The starting design was a 78-residue minibinder modelled against HU, a bacterial DNA-binding protein.

Target sequence: MTKKEFVELYAKNGGFTKKEAERAVNLFLASVEDTLVKGDDITFVGWGKWEVKERAAREVRNPQTNKKMRIEAKKAVKFKVGKTLADKIK

Starting design: SEFLFKRARKTFEEILDMGEKLFKRGKTRYALIAIEAFIEYYEAAVAAKKSKDKEKILKNILRILEEKKRILEKELAQ

Co-folded model of the target and the binder:
């Protein structure tokens, strides 16, 4: 399902125009992005949780040159499905 | 029940407008309140289509949305 298709689904079920539904979806995505970029978690109880994790810088061996190389620290995001939602999927 | 549905939809639209304004002010914590309403309104709209208790569902979501609206209004007013 694409973003466009989701917007159409939301509009139909919520009784919005496609334009109004797109506004709502865009605010959702922007707010989630801004929160996660700042390193903050988001919890929607019963539905799911986004967690921001930081991975440390590390050294690995280049298999072609057999020399050490450095991998820089990164932030990563994990999503965990909440129990209520997970039970509905089963 | 038509009156309740129209009122709930209008209240959510006002929450969305306020959430956008607060997001632009950098108050993302308050924009997240509007996102909770986004999820809750959608779930209520779907449930109301399927339920004999449509009016009860709509009264409940309207109460929830009006609470969130008051929170956002207070923040915008400062």
């Amino acid at each position: 399902m694409t973003k466009k298709e989701f917007v159409e689904l939301y509009a139909k079920n919520g009784g919005f125009t496609k334009k109004e539904a797109e506004r709502a979806v865009n605010l959702f995505l922007a707010s989630v992005e801004d929160t996660l970029v700042k390193g903050d978690d988001i919890t929607f109880v019963g539905w799911g949780k986004w967690e921001v994790k930081e991975r440390a810088a590390r050294e690995v061996r280049n298999p072609q040159t057999n020399k050490k190389m450095r991998i820089e620290a990164k932030k990563a995001v994990k999503f965990k499905v909440g129990k209520t939602l997970a039970d509905k999927i089963k | 029940s038509e009156f309740l549905f129209k009122r709930a939809r209008k209240t959510f639209e006002e929450i969305l407008d306020m959430g956008e304004k607060l997001f632009k002010r950098g108050k993302t914590r308050y924009a997240l309140i509007a996102i909770e309403a986004f999820i809750e309104y959608y779930e209520a709209a779907v449930a109301a289509k399927k339920s004999k208790d449509k009016e009860k569902i709509l009264k409940n979501i309207l109460r929830i949305l009006e609470e969130k609206k008051r929170i956002l209004e207070k923040e915008l007013a400062q």

The binder's first helix ran from the target's G15–F16 loop along the helix carrying target R23, A24 and L27. Its second helix lay against target Y10, F28 and the strand residue F44. All structures and outcomes here were computed from predicted interfaces, and none was measured. Each mutant was compared with the best design so far, called the template.

## Mutant 1: L16D/F38M

Following L16D/F38M, the binder was predicted to bind less tightly. Binder L16 had rested on target R23, A24 and L27, and binder F38 among target Y10, A24, V25 and F28. The mutant could not be placed reliably. Burying a charge and losing an aromatic ring could each be costly on this largely nonpolar surface.

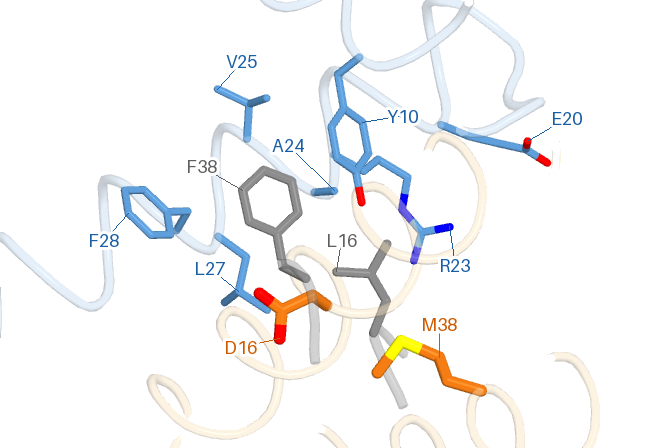
L16D/F38M laid onto the template's pose near target Y10, R23, L27 and F28, with old side chains gray, new ones orange and target residues blue. In every panel, a dashed line is a polar contact in that particular model; the discussion ignores those that don't recur across predictions.

## Mutant 2: R9H/F23Y/F38M

R9H/F23Y/F38M appeared to impair predicted binding. Binder R9 had hydrogen-bonded to the backbone of target G15, while binder F23 had covered target L27, A30, S31 and D34. No dependable pose emerged. Methionine at binder position 38 was again a suspect, though it was never tested alone.

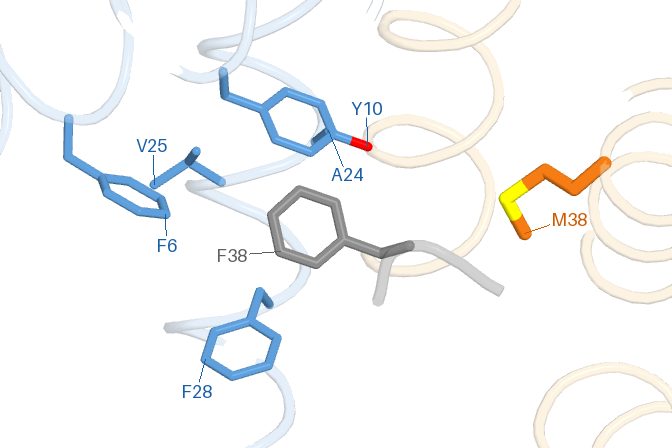
F38M laid onto the template's pose among target F6, Y10, A24, V25 and F28.

## Mutant 3: F12A

Adding F12A was expected to make binding weaker. Binder F12, on the first helix, had leaned against target F16, and with alanine there the binding position became uncertain. This lone replacement suggested that a methyl group could not supply the ring's packing.

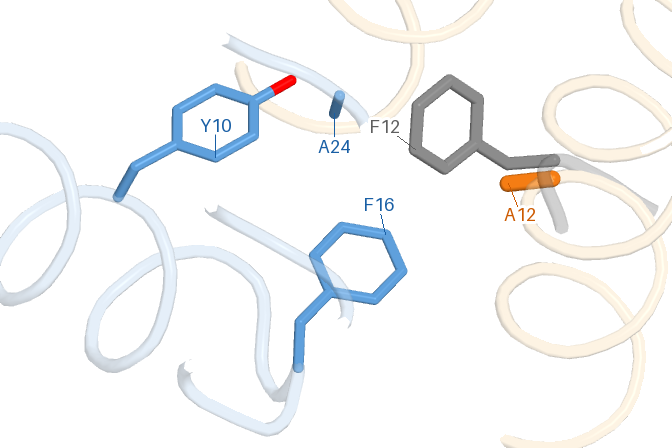
F12A beside target Y10, F16 and A24.

## Mutant 4: G19K/F38Y

According to the prediction, G19K/F38Y bound worse than the template. Binder G19 had only grazed target L27. Lysine added bulk and charge there, while tyrosine added a hydroxyl to a ring with mostly nonpolar neighbours. Either might have fitted poorly, but the model was too uncertain to show how.

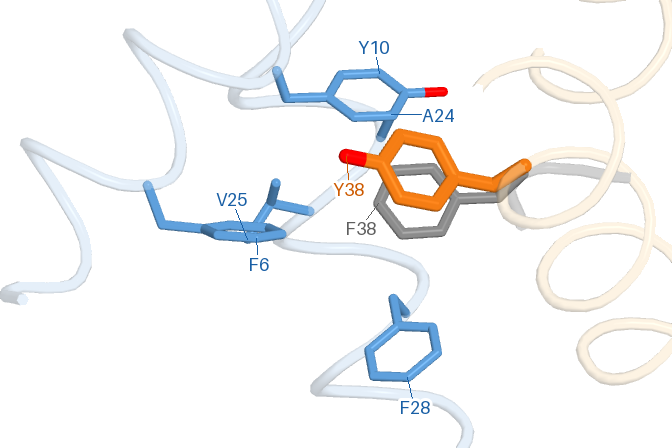
F38Y overlaid on the template's pose near target F6, Y10, V25 and F28.

## Mutant 5: R9N/T28H/F38Y

Following R9N/T28H/F38Y, modelled binding was looser, and the starting design remained the template. Binder T28, early in the second helix, had touched target S31 and hydrogen-bonded to target D34. The replacements changed hydrogen-bonding residues at both ends of the interface as well as the central ring. Without a trustworthy pose, the cause stayed unresolved.

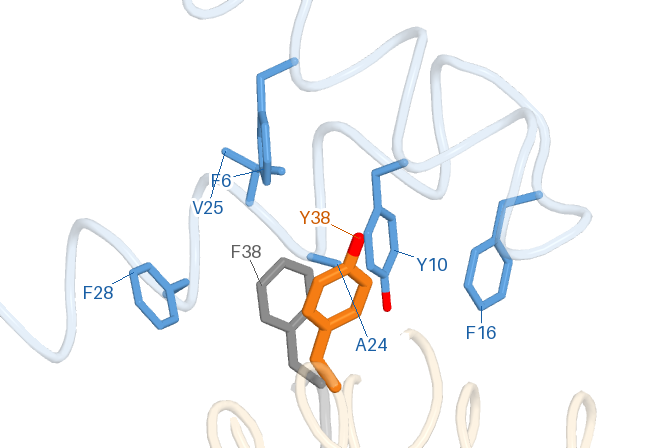
F38Y overlaid on the template's pose near target Y10, F16 and F28.

## Mutant 6: F5W/G26L/I35V

F5W/G26L/I35V appeared to improve predicted binding. On the second helix, V35 kept isoleucine's contacts with target F28 and F44 but left target S31. Binder position 5 brushed target N13 instead of G14, and the binder's loop residue L26 made no lasting target contact. Elsewhere, binder L32 reached target T35, while binder R9 lost its hydrogen bond. A smaller residue at 35 may have let the helix settle, although no replacement was isolated. This mutant became the template.

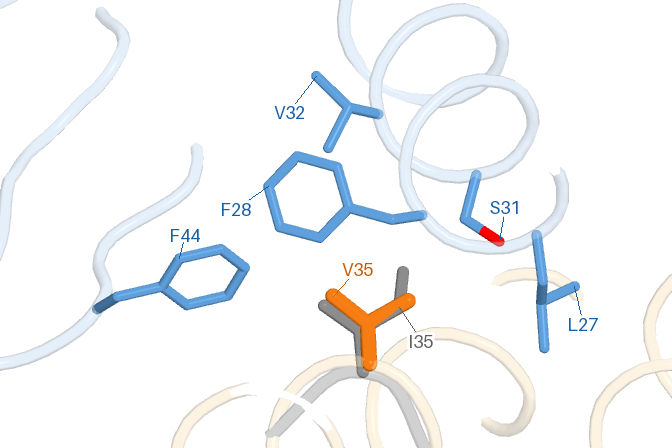
I35V facing target F28, S31 and F44.

## Mutant 7: W5F/V35G

Adding W5F/V35G made computed binding tighter. The restored binder F5 lay against target G15, while binder G35 scarcely reached target F28 and F44. Binder R9 regained its hydrogen bond, F12 met target A24, and T28 bonded to target D40, though some packing on target R23, L27 and S31 disappeared. Glycine usually destabilizes helices, but here it may have made room for the target's rings. Both replacements were carried forward.

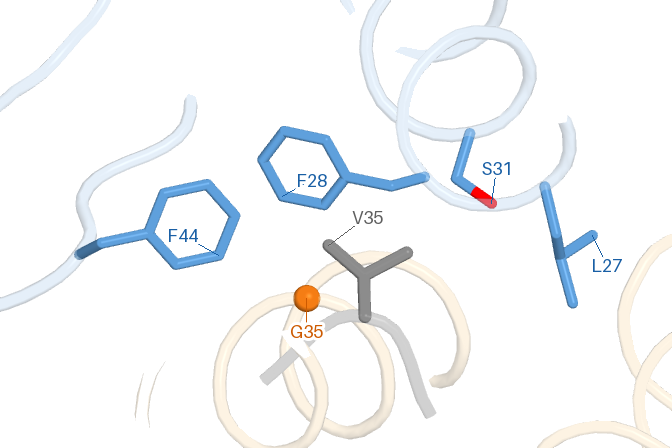
V35G opposite target L27, F28, S31 and F44.

## Mutant 8: E13L

According to the prediction, E13L bound far better than the template. Binder E13, on the first helix, had touched target F16 while holding its negative charge near target E20. Leucine packed against both. It probably helped by removing the repulsion and giving the ring a nonpolar partner. Binder L16 also recovered its contact with target R23, and binder T28 switched its hydrogen bond from target D40 to D34. This mutant became the template.

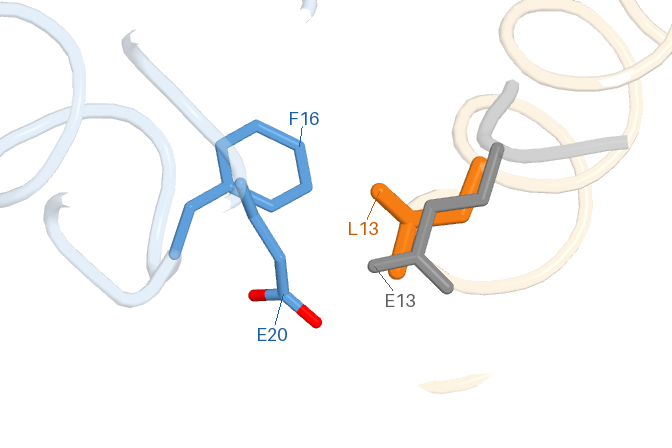
E13L beside target F16 and E20.

## Mutant 9: E36L/F38V

Following E36L/F38V, the binder was predicted to hold less tightly. Binder position 36 exchanged its contact with target F44 for I42. Binder V38 retained the backbone hydrogen bond to target Y10 but no longer reached target F6 or V25. Valine plausibly underfilled this pocket, though E36L may have contributed.

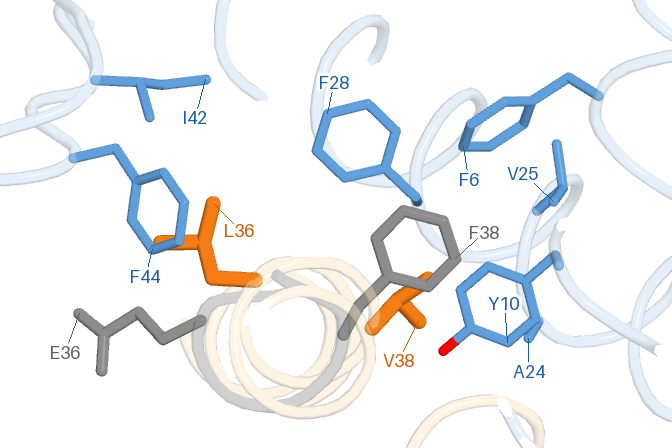
E36L/F38V with target F6, Y10, V25, I42 and F44.

## Mutant 10: G35M/Y41F

G35M/Y41F appeared to impair modelled binding. Binder M35 pressed against target L27 and F28, while binder L32 lost target V32. Binder F41 still lay against target G14 and F16 but lacked the hydroxyl that had bonded to the G14 backbone. The missing bond, renewed bulk at 35, or both could explain the result.

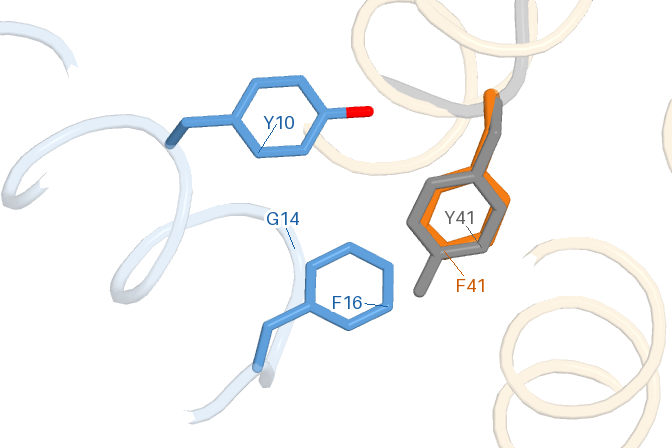
Y41F near target Y10, G14 and F16.

## Mutant 11: I39L

Adding I39L left predicted binding about the same. Leucine on the second helix met target F28, F44 and W47 just as isoleucine had, suggesting that this aromatic patch accepted either shape. Binder E43 gained a salt bridge to target K88, and binder R9 lost its bond to target G15. The template kept I39.

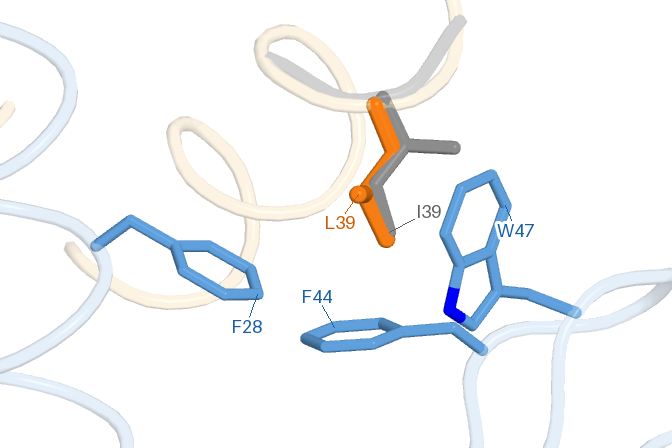
I39L against target F28, F44 and W47.

## Mutant 12: R9Y/F23M

According to the prediction, R9Y/F23M bound worse than the template. Binder M23 touched the same target residues as phenylalanine. Binder Y9 hydrogen-bonded to target E20, but gave up arginine's salt bridge to that residue and its bond to target G15. Losing the charge pair was a plausible cause, though not an isolated one.

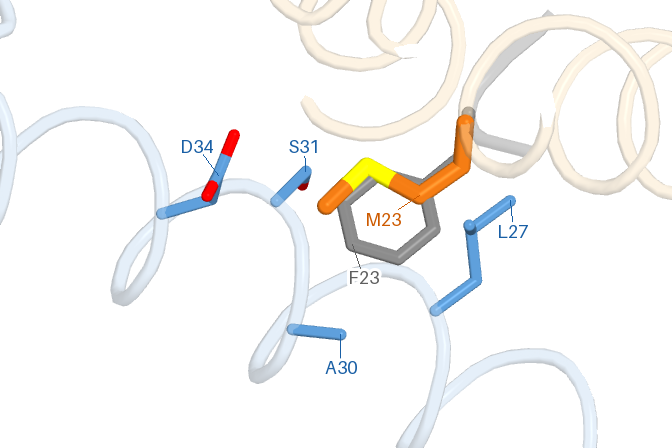
F23M along target L27, A30, S31 and D34.

## Mutant 13: F23V/I39V

Following F23V/I39V, computed binding was far weaker. Binder V23 reached only target L27, and binder V39 fell short of target W47. Binder T28 also traded its hydrogen bond with target D34 for one with K38. Both valines reduced packing, and their modest helix-forming tendency may have added to the cost.

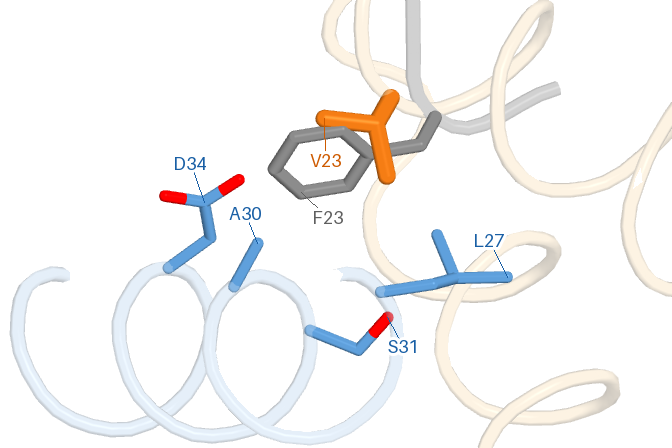
F23V beside target L27, A30, S31 and D34.

## Mutant 14: F23N

F23N appeared to have little effect on predicted binding, and the template kept F23. Like valine, asparagine retained target L27 while losing A30, S31 and D34. Binder T28 and L32 gained contacts with target T35 and F44, respectively, perhaps compensating. The ring therefore seemed dispensable, which cast suspicion on I39V in the previous mutant without proving it responsible.

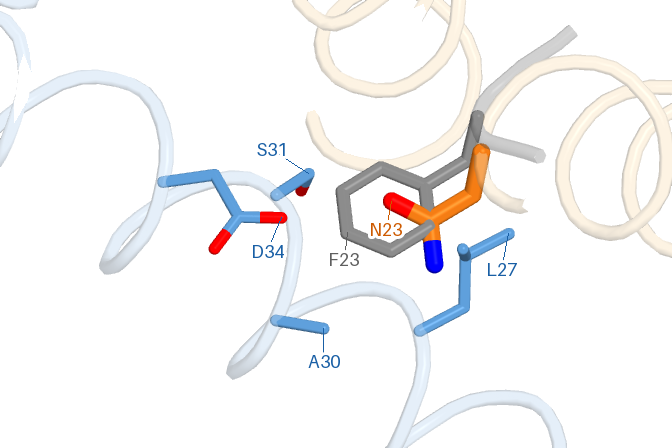
F23N beside target L27, A30, S31 and D34.

## Mutant 15: T28K/L32V/E36F

Adding T28K/L32V/E36F was expected to make binding much weaker. Binder K28 formed a salt bridge with target D34, and binder F36 spread over target F28, S31, V32, I42 and F44. However, binder position 32 lost target V32 and T35, and binder I39 lost target W47. The new ring may have wedged the second helix away from its previous seat.

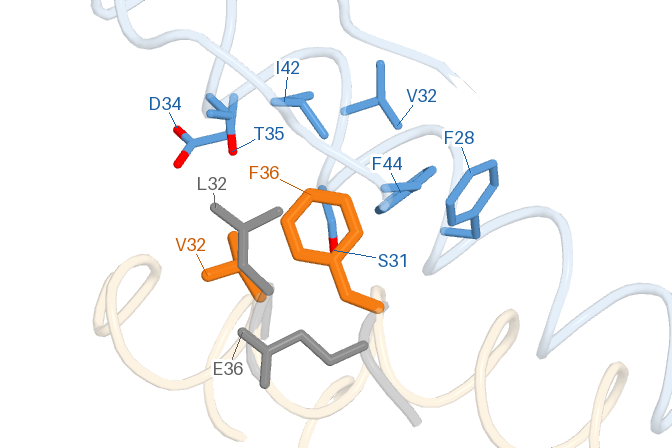
L32V/E36F, with the old binder laid onto the new pose, near target F28, V32, T35 and F44.

## Mutant 16: L16F/F23A/E43F

According to the prediction, L16F/F23A/E43F bound far worse than the template. The binder's new F16 kept target A24 and L27 but lost R23, binder A23 hardly reached target L27, and binder F43 met target W47. Binder T28 also lost its bond to target D34. Since F23N had been tolerated, a poorly fitting new ring was a reasonable suspect, but the contacts did not settle the cause.

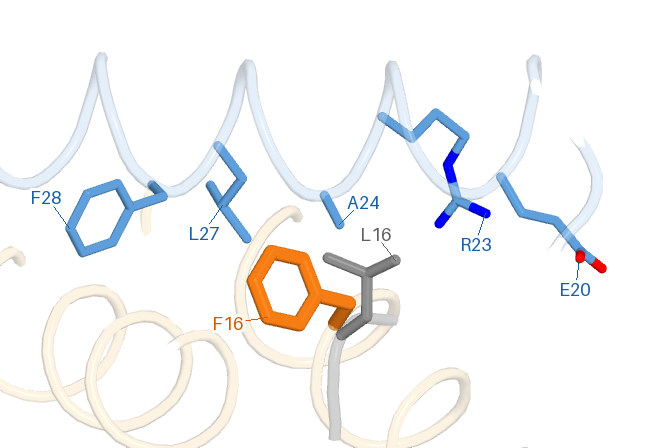
L16F near target R23, A24, L27 and F28.

## The final design

The best design was mutant 8, which differed from the start by E13L/G26L/I35G. It had a confidently modelled interface and was predicted to bind far better than the starting design.

Final sequence: SEFLFKRARKTFLEILDMGEKLFKRLKTRYALIAGEAFIEYYEAAVAAKKSKDKEKILKNILRILEEKKRILEKELAQ

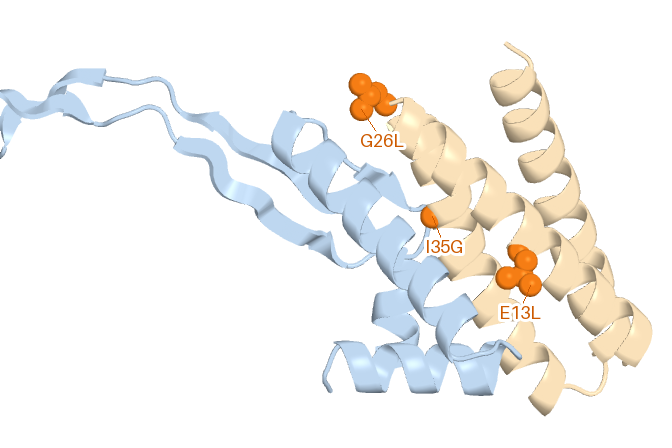
The final complex, with the target pale blue, the binder pale orange and side chains that differ from the start as orange spheres.

## What this target wants

On the binder's first helix, the predictions favored nonpolar packing around target F16, with phenylalanine at 12 and leucine at 13. These preferences had the clearest support, since each was tested alone. Nearby target E20 seemed to suit arginine at binder position 9, while leucine at 16 covered target A24 and L27.

On the second helix, the evidence came mostly from combined replacements. It favored phenylalanine at 38 to fill the pocket by target Y10 and F28, isoleucine or leucine at 39 to reach target W47, and tyrosine at 41 to bond with the target backbone. Leucine at 32 and a very small residue at 35 completed the favored surface.

The predictions argued against an acid near target E20, shortened side chains at binder positions 12, 38 and 39, and probably extra bulk at 35 or 36. Broad contact alone was a poor guide: binder F23 touched a long stretch of the target, yet asparagine was predicted to serve about as well.